The target was 2-dehydropantoate 2-reductase from an Omnitrophica bacterium, possibly a single domain of it.

Target sequence: MSLIWSKLIVNVGINALTAITGLLNGELIEYTETEELLELAVKEAIEVAKTKGIKLINYEPVAHVKEVCKLTAANKSSMLQDMLNKKKSEIDFINGDIVREGEKLGIQTPVNTVLTNLVKIKEKMNDRI

Starting minibinder sequence: SILVSELGLSDEELYEILKEKLSYRFGGQPDIVEKAANYALKIVKENDDMTLEEVIEFAIFIADQFEDSEDN

A model of the two together, with the target as the first chain:
């Protein structure tokens, strides 16, 4: 069991989307658009984890991430809070890590790449008054 | 590290351990403690290769997602 990767996959599905959209965790699964993006981002991370031989939590990982959304539905993610407070986010260690690991393995991670880039642009806009 | 499956703990015993450990950081938020402990208990029953330390760490991770008050 890799608890580090199981925790990472939850953050991959939730943090960037909330930071970009301003949505609460539960709202990610209320809209088809964000729910689909969550699923795609998590599926890319699952492929990376499986190719590395990493054992995840036995639950279907996409369903697990959605369950965390439900459990914490009224909360802002830590990355959304970072954006609201004009702080540098952990995007490079979350979705950016999936992109780097995918590149080493020859695995395409386009959704994680887009999410990483959008959060980084939002961070740069926060640096403007 | 010892697997939870090897400890011979009842669900109630494990729940009380998780509640105690979570209360160090989240004791002012008993609803969060209960929700995180219950979810961690569910996960450990589905994953027979978790150590007690890993279950506690997972419970803390879940509790952190609630951010009970405001995002400050």
């Amino acid at each position: 069991m890799s608890l580090i990767w199981s925790k990472l996959i939850v953050n991959v599905g939730i943090n960037a989307l909330t930071a970009i959209t301003g949505l609460l965790n539960g709202e990610l699964i209320e809209y088809t658009e964000t729910e689909e993006l969550l699923e795609l981002a998590v599926k890319e991370a699952i492929e990376v984890a499986k190719t590395k031989g990493i054992k995840l939590i036995n639950y279907e990982p996409v369903a697990h991430v959605k369950e965390v959304c439900k459990l914490t539905a009224a909360n802002k993610s830590s990355m959304l809070q970072d954006m609201l407070n004009k702080k540098k986010s952990e995007i490079d260690f979350i979705n950016g890590d999936i992109v780097r690991e995918g590149e080493k393995l020859g695995i395409q991670t386009p959704v994680n790449t887009v999410l990483t880039n959008l959060v980084k642009i939002k961070e740069k806009m926060n640096d403007r008054i | 590290s010892i697997l939870v499956s090897e400890l011979g703990l009842s669900d109630e015993e494990l729940y009380e351990i998780l509640k105690e450990k979570l209360s160090y950081r989240f004791g002012g938020q008993p609803d969060i403690v209960e929700k995180a402990a219950n979810y961690a208990l569910k996960i450990v029953k589905e994953n027979d290769d978790m150590t007690l330390e890993e279950v506690i760490e997972f419970a803390i991770f879940i509790a952190d997602q609630f951010e009970d008050s405001e995002d400050n």

Nothing was measured here; all structures and outcomes came from computational prediction.

F66W in the binder was expected to lower affinity for the target. In the starting design, Phe66 on the third helix lay against the target's Leu71 and Thr72 and made a backbone hydrogen bond to its Asn75. With tryptophan the binder could not be placed reliably, perhaps because the larger ring did not fit. The starting design remained the incumbent.

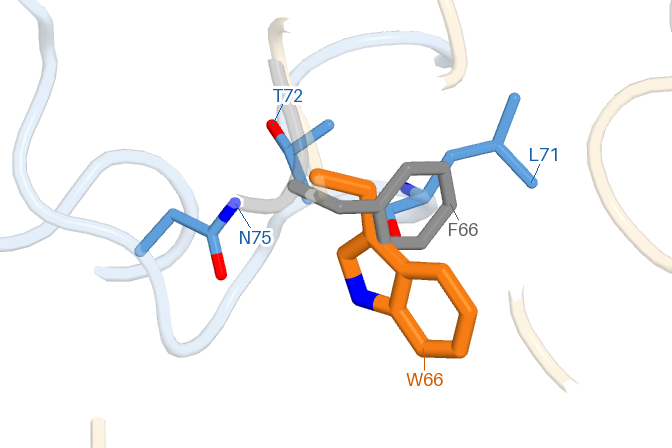
F66W beside target Leu71, Thr72 and Asn75, with the old side chain in gray, the new one in orange and target residues in blue. Each close-up shows one of several predicted models, with close polar atoms joined by dashes; only those that persist from model to model count as bonds in the text.

The predicted grip of the Y39F variant on the target tightened. Tyr39, on the binder's second helix, had touched target His64, Glu67 and Leu71 and hydrogen-bonded to His64. Phenylalanine gave up that bond but kept those neighbours and added target Val68, while binder Ile43 came against His64. Removing the hydroxyl may have let the ring settle better on this partly nonpolar surface. Y39F was carried forward.

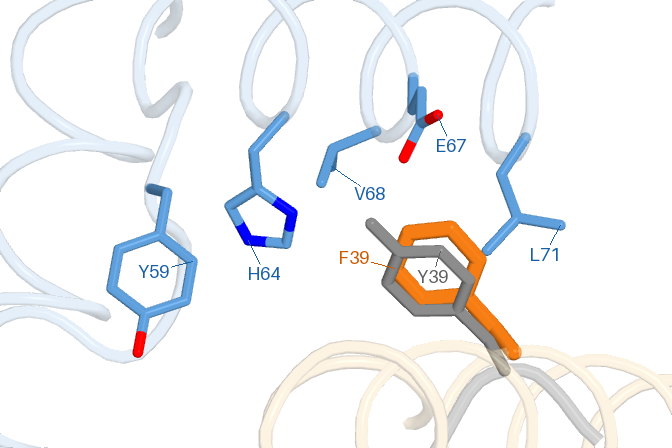
Y39F with target His64, Glu67, Val68 and Leu71.

With F66H, the binder was predicted to bind much less tightly than the new incumbent. No dependable arrangement replaced the phenylalanine's contacts with target Leu71, Thr72 and Asn75. Histidine is smaller than phenylalanine, so its polarity seemed a likelier problem than bulk.

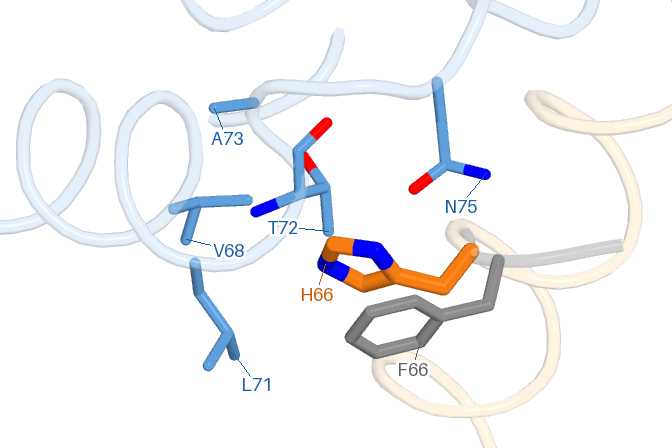
F66H, superimposed on the earlier design's pose, near target Leu71, Thr72 and Asn75.

D68Q in the binder was expected to lower affinity sharply. Asp68, in the binder's C-terminal loop, had only grazed target Asn75 and Gln81, yet glutamine left the whole complex uncertain. The negative charge may have mattered, but such light contacts did not explain the loss.

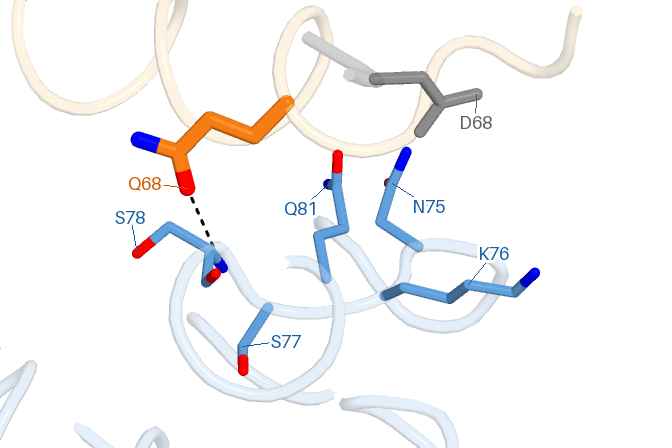
D68Q near target Asn75, Lys76 and Gln81.

The modelled grip of the V44A/F66L variant tightened. Position 44, on the binder's second helix, had no lasting contact with the target as either valine or alanine. Leu66 kept the contact with target Thr72 and the backbone hydrogen bond to Asn75, but let go of Leu71. Binder Ile62 now met target Val68, while binder Glu67 and Ser69 lost their backbone hydrogen bonds to target Gln81. Smaller nonpolar side chains may have let the helices seat differently, though neither substitution was tested alone. Both joined Y39F in the incumbent.

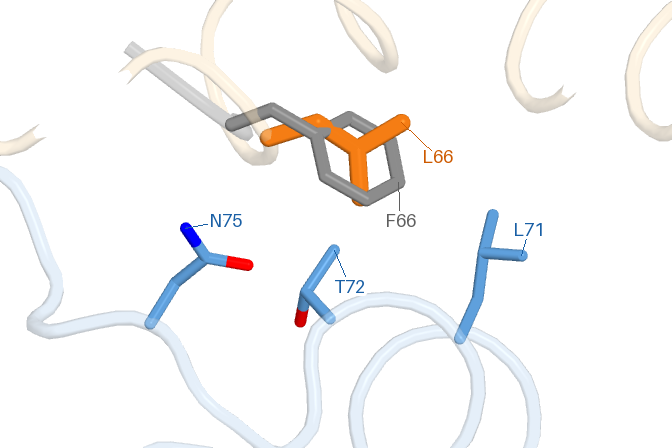
F66L with target Leu71, Thr72 and Asn75.

With D49Q, the binder appeared in the prediction to bind less tightly. Asp49, in the loop between the binder's second and third helices, had formed a salt bridge with target Lys55. Neutral glutamine made no stable contact, which suggested that the charge pair had helped hold this loop to the target.

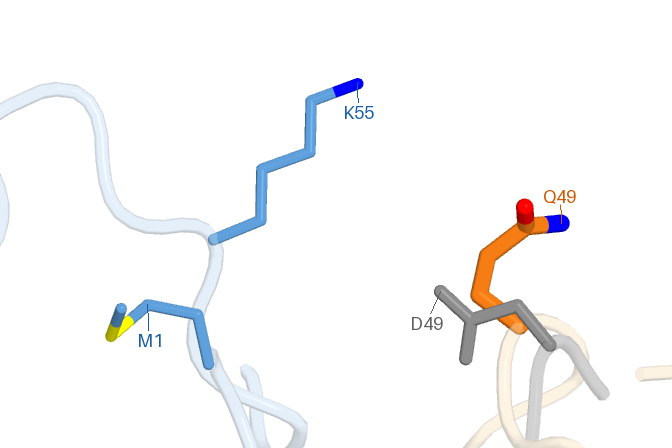
D49Q near target Met1 and Lys55.

L66Y in the binder was expected to reduce affinity greatly. Leucine had rested on target Thr72, with a backbone hydrogen bond to Asn75, whereas the tyrosine design had no trustworthy binding position. Tyrosine added both bulk and polarity, the liabilities suspected earlier for tryptophan and histidine.

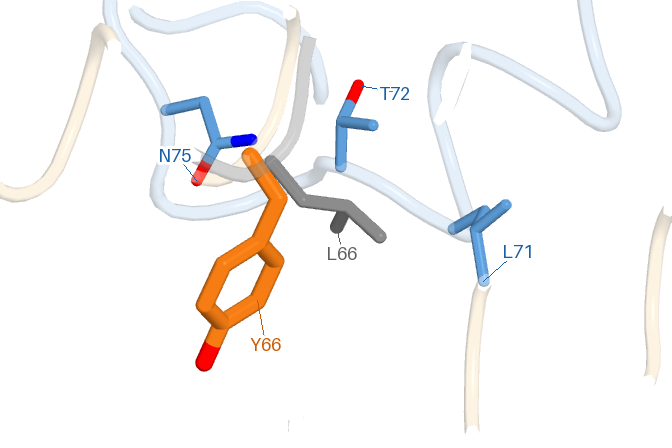
L66Y beside target Leu71, Thr72 and Asn75.

The computed grip of the F58Q/F61Y variant loosened severely. On the binder's third helix, Phe58 had contacted target Leu3, Ile57 and His64, and Phe61 had covered target Lys7, Val10 and Asn11. The new design could not be positioned with confidence. Both substitutions brought polar groups to nonpolar contacts, a plausible cause, but this design could not separate their effects.

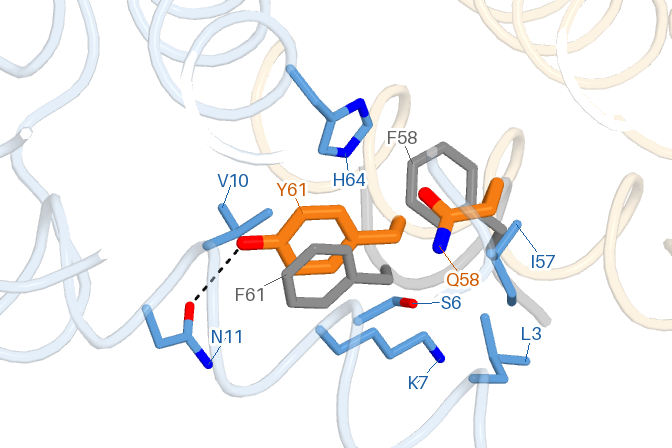
F58Q/F61Y among target Leu3, Lys7, Val10, Asn11, Ile57 and His64.

With D49E/E54T, the binder was predicted to bind far less tightly. Glu49 preserved the salt bridge to target Lys55. On the binder's third helix, Glu54 had only brushed target Met1 and Leu3, and Thr54 leaned on target Ile57 instead. Binder Glu57 also lost its salt bridge to target Lys7. That may have contributed, but the decline could not be assigned to either substitution alone.

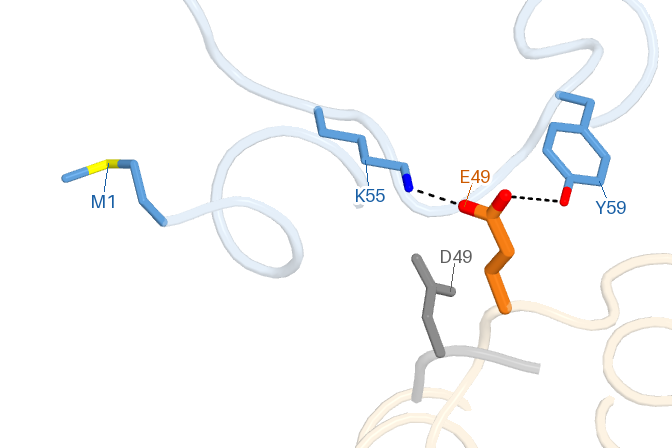
D49E with target Met1, Lys55 and Tyr59.

F58M in the binder was expected to lower affinity. Methionine only skimmed target Leu3 and Ile57 and no longer reached His64. Binder Ile62 gained a contact with target Leu71, while binder Phe61 lost its contact with target Asn11. Hydrophobicity alone seemed insufficient, as a flexible chain probably filled this site less well than a flat ring.

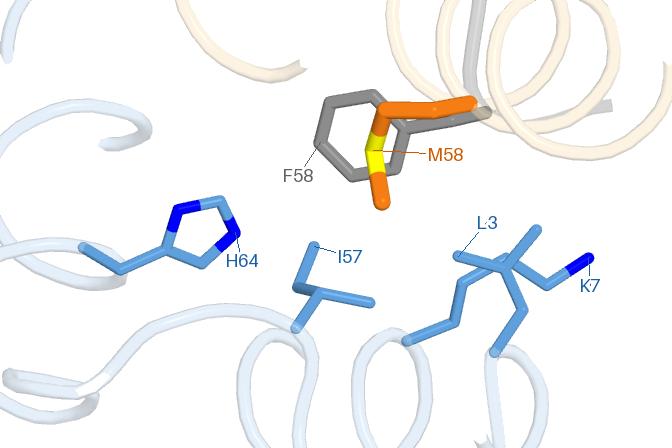
F58M among target Leu3, Lys7, Ile57 and His64.

The predicted grip of the F61Y variant loosened. Tyrosine stayed against target Lys7 and hydrogen-bonded to Asn11, but lost the phenylalanine's contact with Val10. The new bond apparently did not repay the lost nonpolar packing. The decline was milder than for F58Q/F61Y, implying that F58Q had added to the damage there.

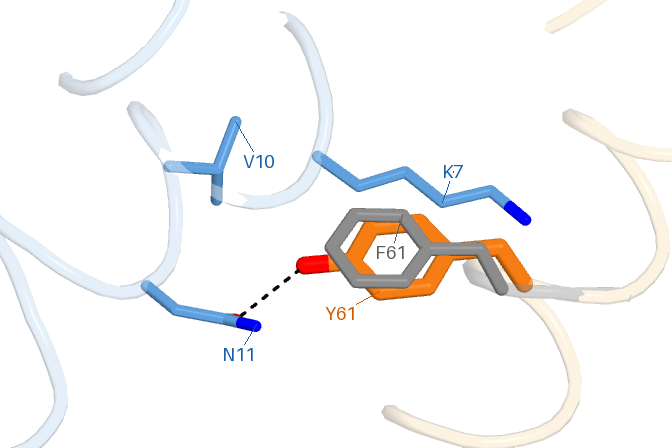
F61Y beside target Lys7, Val10 and Asn11.

With D49T, the modelled binder appeared to hold the target less tightly. Threonine had no persistent target contact, so the salt bridge to target Lys55 disappeared, as did the one from binder Glu57 to target Lys7. A new hydrogen bond from binder Asn47 to the backbone of target Tyr59 seemed too little to compensate.

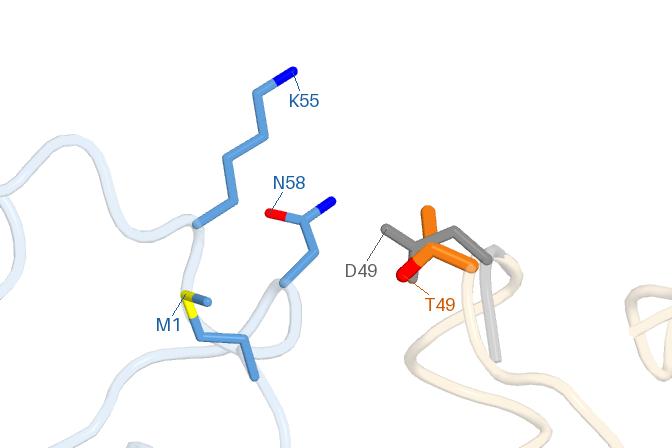
D49T near target Met1, Lys55 and Asn58.

E57P in the binder was expected to cut affinity steeply. Glu57 had lain against target Leu3 and paired with Lys7; with proline, no reliable complex emerged. Proline removed the charge and, lacking a backbone amide hydrogen, probably also disturbed the binder's third helix.

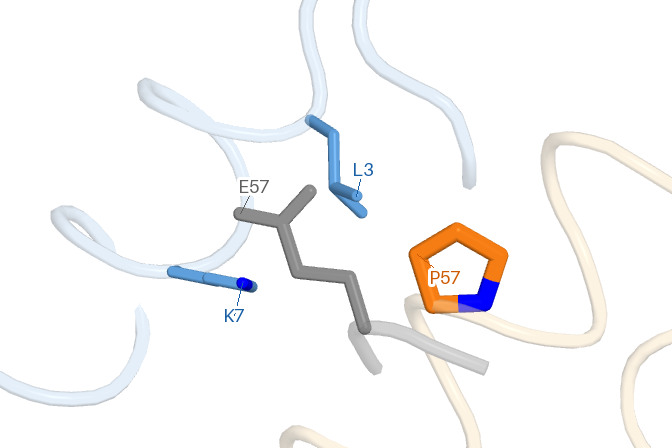
E57P with target Leu3 and Lys7.

The computed grip of the F61D/E67H variant loosened greatly, and its position on the target became uncertain. Binder Phe61 had contacted target Lys7, Val10 and Asn11, whereas binder Glu67, in the terminal loop, had no regular partner. A carboxylate beside nonpolar Val10 was the more obvious suspect, but an effect of E67H could not be excluded.

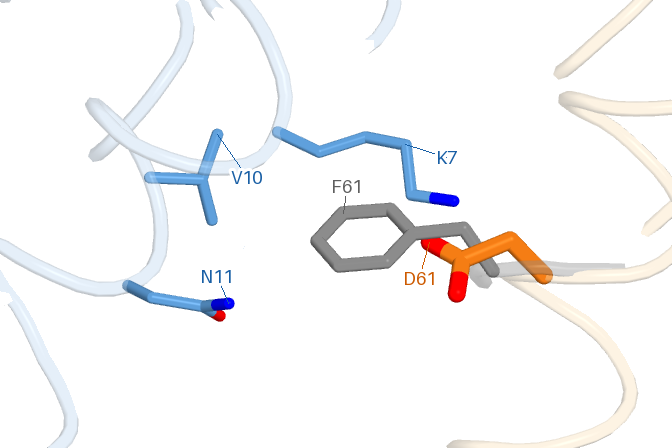
F61D near target Lys7, Val10 and Asn11.

With F61G, the binder was predicted to bind much more weakly. Glycine removed the ring that had covered target Lys7, Val10 and Asn11, and the prediction settled on no clear binding mode. Lost packing was a likely cause, perhaps compounded by glycine's tendency to destabilize helices.

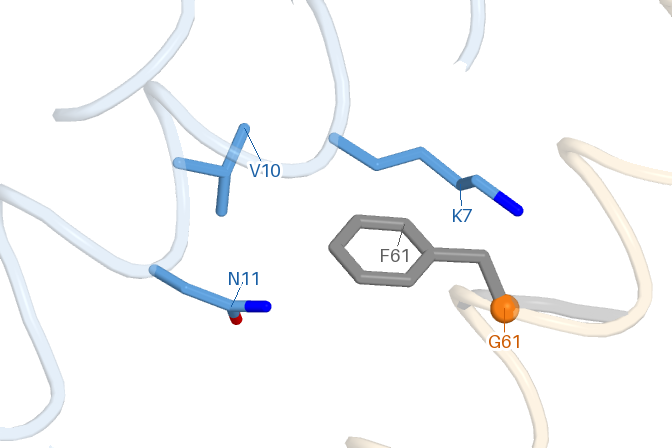
F61G, superimposed on the earlier design's pose, with target Lys7, Val10 and Asn11.

D49L in the binder was expected to weaken affinity. Leucine found no stable partner in place of target Lys55, and the bridge from binder Glu57 to target Lys7 was lost again. Glutamine, threonine and leucine had all fallen short despite their different shapes, which pointed to the missing negative charge.

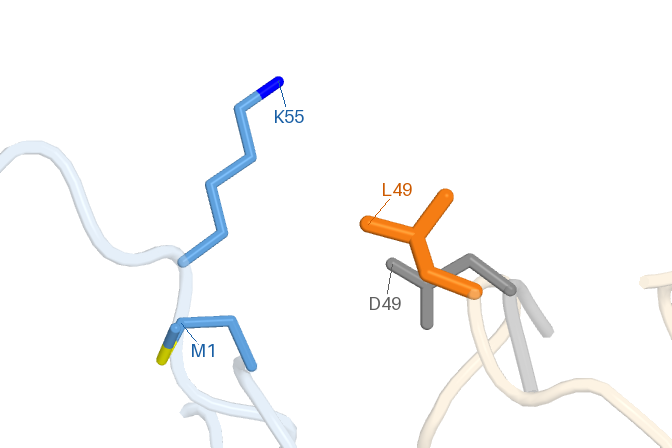
D49L near target Met1 and Lys55.

The modelled grip of the N47Y variant loosened drastically. Asn47, in the same binder loop as Asp49, had nestled against target Ile57 and hydrogen-bonded to the backbone of Asn58. The tyrosine design lacked a credible placement, possibly because a long aromatic side chain could not reproduce the short amide's fit against the target loop.

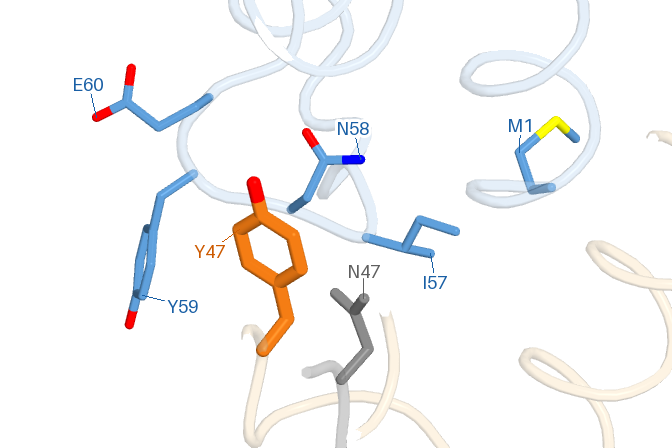
N47Y beside target Ile57, Asn58 and Tyr59.

With L66W, the binder was predicted to hold the target far less tightly. The contacts with target Thr72 and Asn75 gave way to an ill-defined complex. Tryptophan had now fared worse than both phenylalanine and leucine here, consistent with limited room.

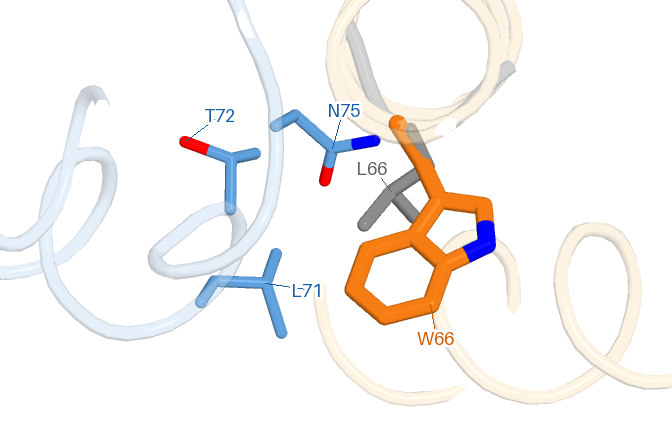
L66W, superimposed on the earlier design's pose, near target Leu71, Thr72 and Asn75.

F58Y in the binder was expected to raise affinity for the target. Tyrosine kept the ring's contacts with target Leu3, Ile57 and His64, added one with Lys7, and hydrogen-bonded to His64. Unlike at binder position 61, the hydroxyl found a partner without sacrificing the ring's packing, which probably explained the gain. The substitution was kept.

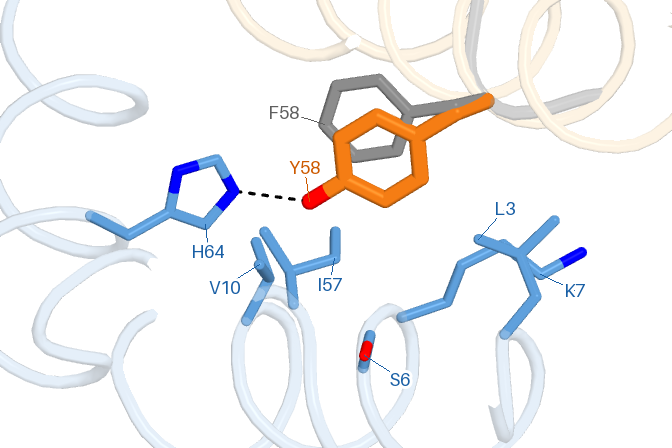
F58Y among target Leu3, Lys7, Ile57 and His64.

The best design overall carried Y39F/V44A/F58Y/F66L. It was predicted to bind far better than the starting design, and its interface was modelled with confidence.

Final sequence: SILVSELGLSDEELYEILKEKLSYRFGGQPDIVEKAANFALKIAKENDDMTLEEVIEYAIFIADQLEDSEDN

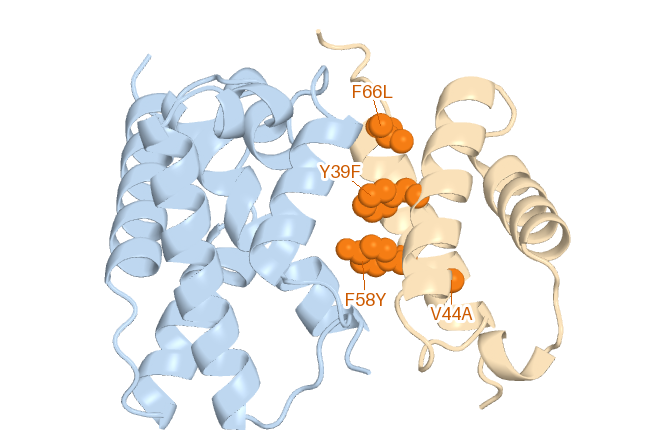
The whole final complex, with the target in pale blue, the binder in pale orange and the side chains changed by Y39F/V44A/F58Y/F66L as orange spheres.

The predictions favored an aromatic centre on the binder's second and third helices: Phe39 against target His64, Glu67, Val68 and Leu71; Tyr58 among target Leu3, Lys7, Ile57 and His64; and Phe61 over target Lys7, Val10 and Asn11. Of these positions, a hydroxyl helped only at 58, where it added a hydrogen bond at no cost in packing. Binder Ile43 and Ile62 extended this surface onto target His64 and Val68. Binder position 66, beside target Thr72, seemed to need a moderately sized nonpolar residue, although leucine's advantage was seen only together with V44A.

Around that centre, the predictions favored keeping the binder's short Asn47 amide at the backbone of target Asn58, and acidic Asp49 and Glu57 opposite target Lys55 and Lys7. The final design also paired binder Lys42 with target Glu67. The binder changes to avoid were loss of the ring at 58 or 61, bulkier or polar rings at 66, tyrosine at 47, neutral residues at 49, proline at 57 and, for reasons the contacts left unclear, glutamine at 68.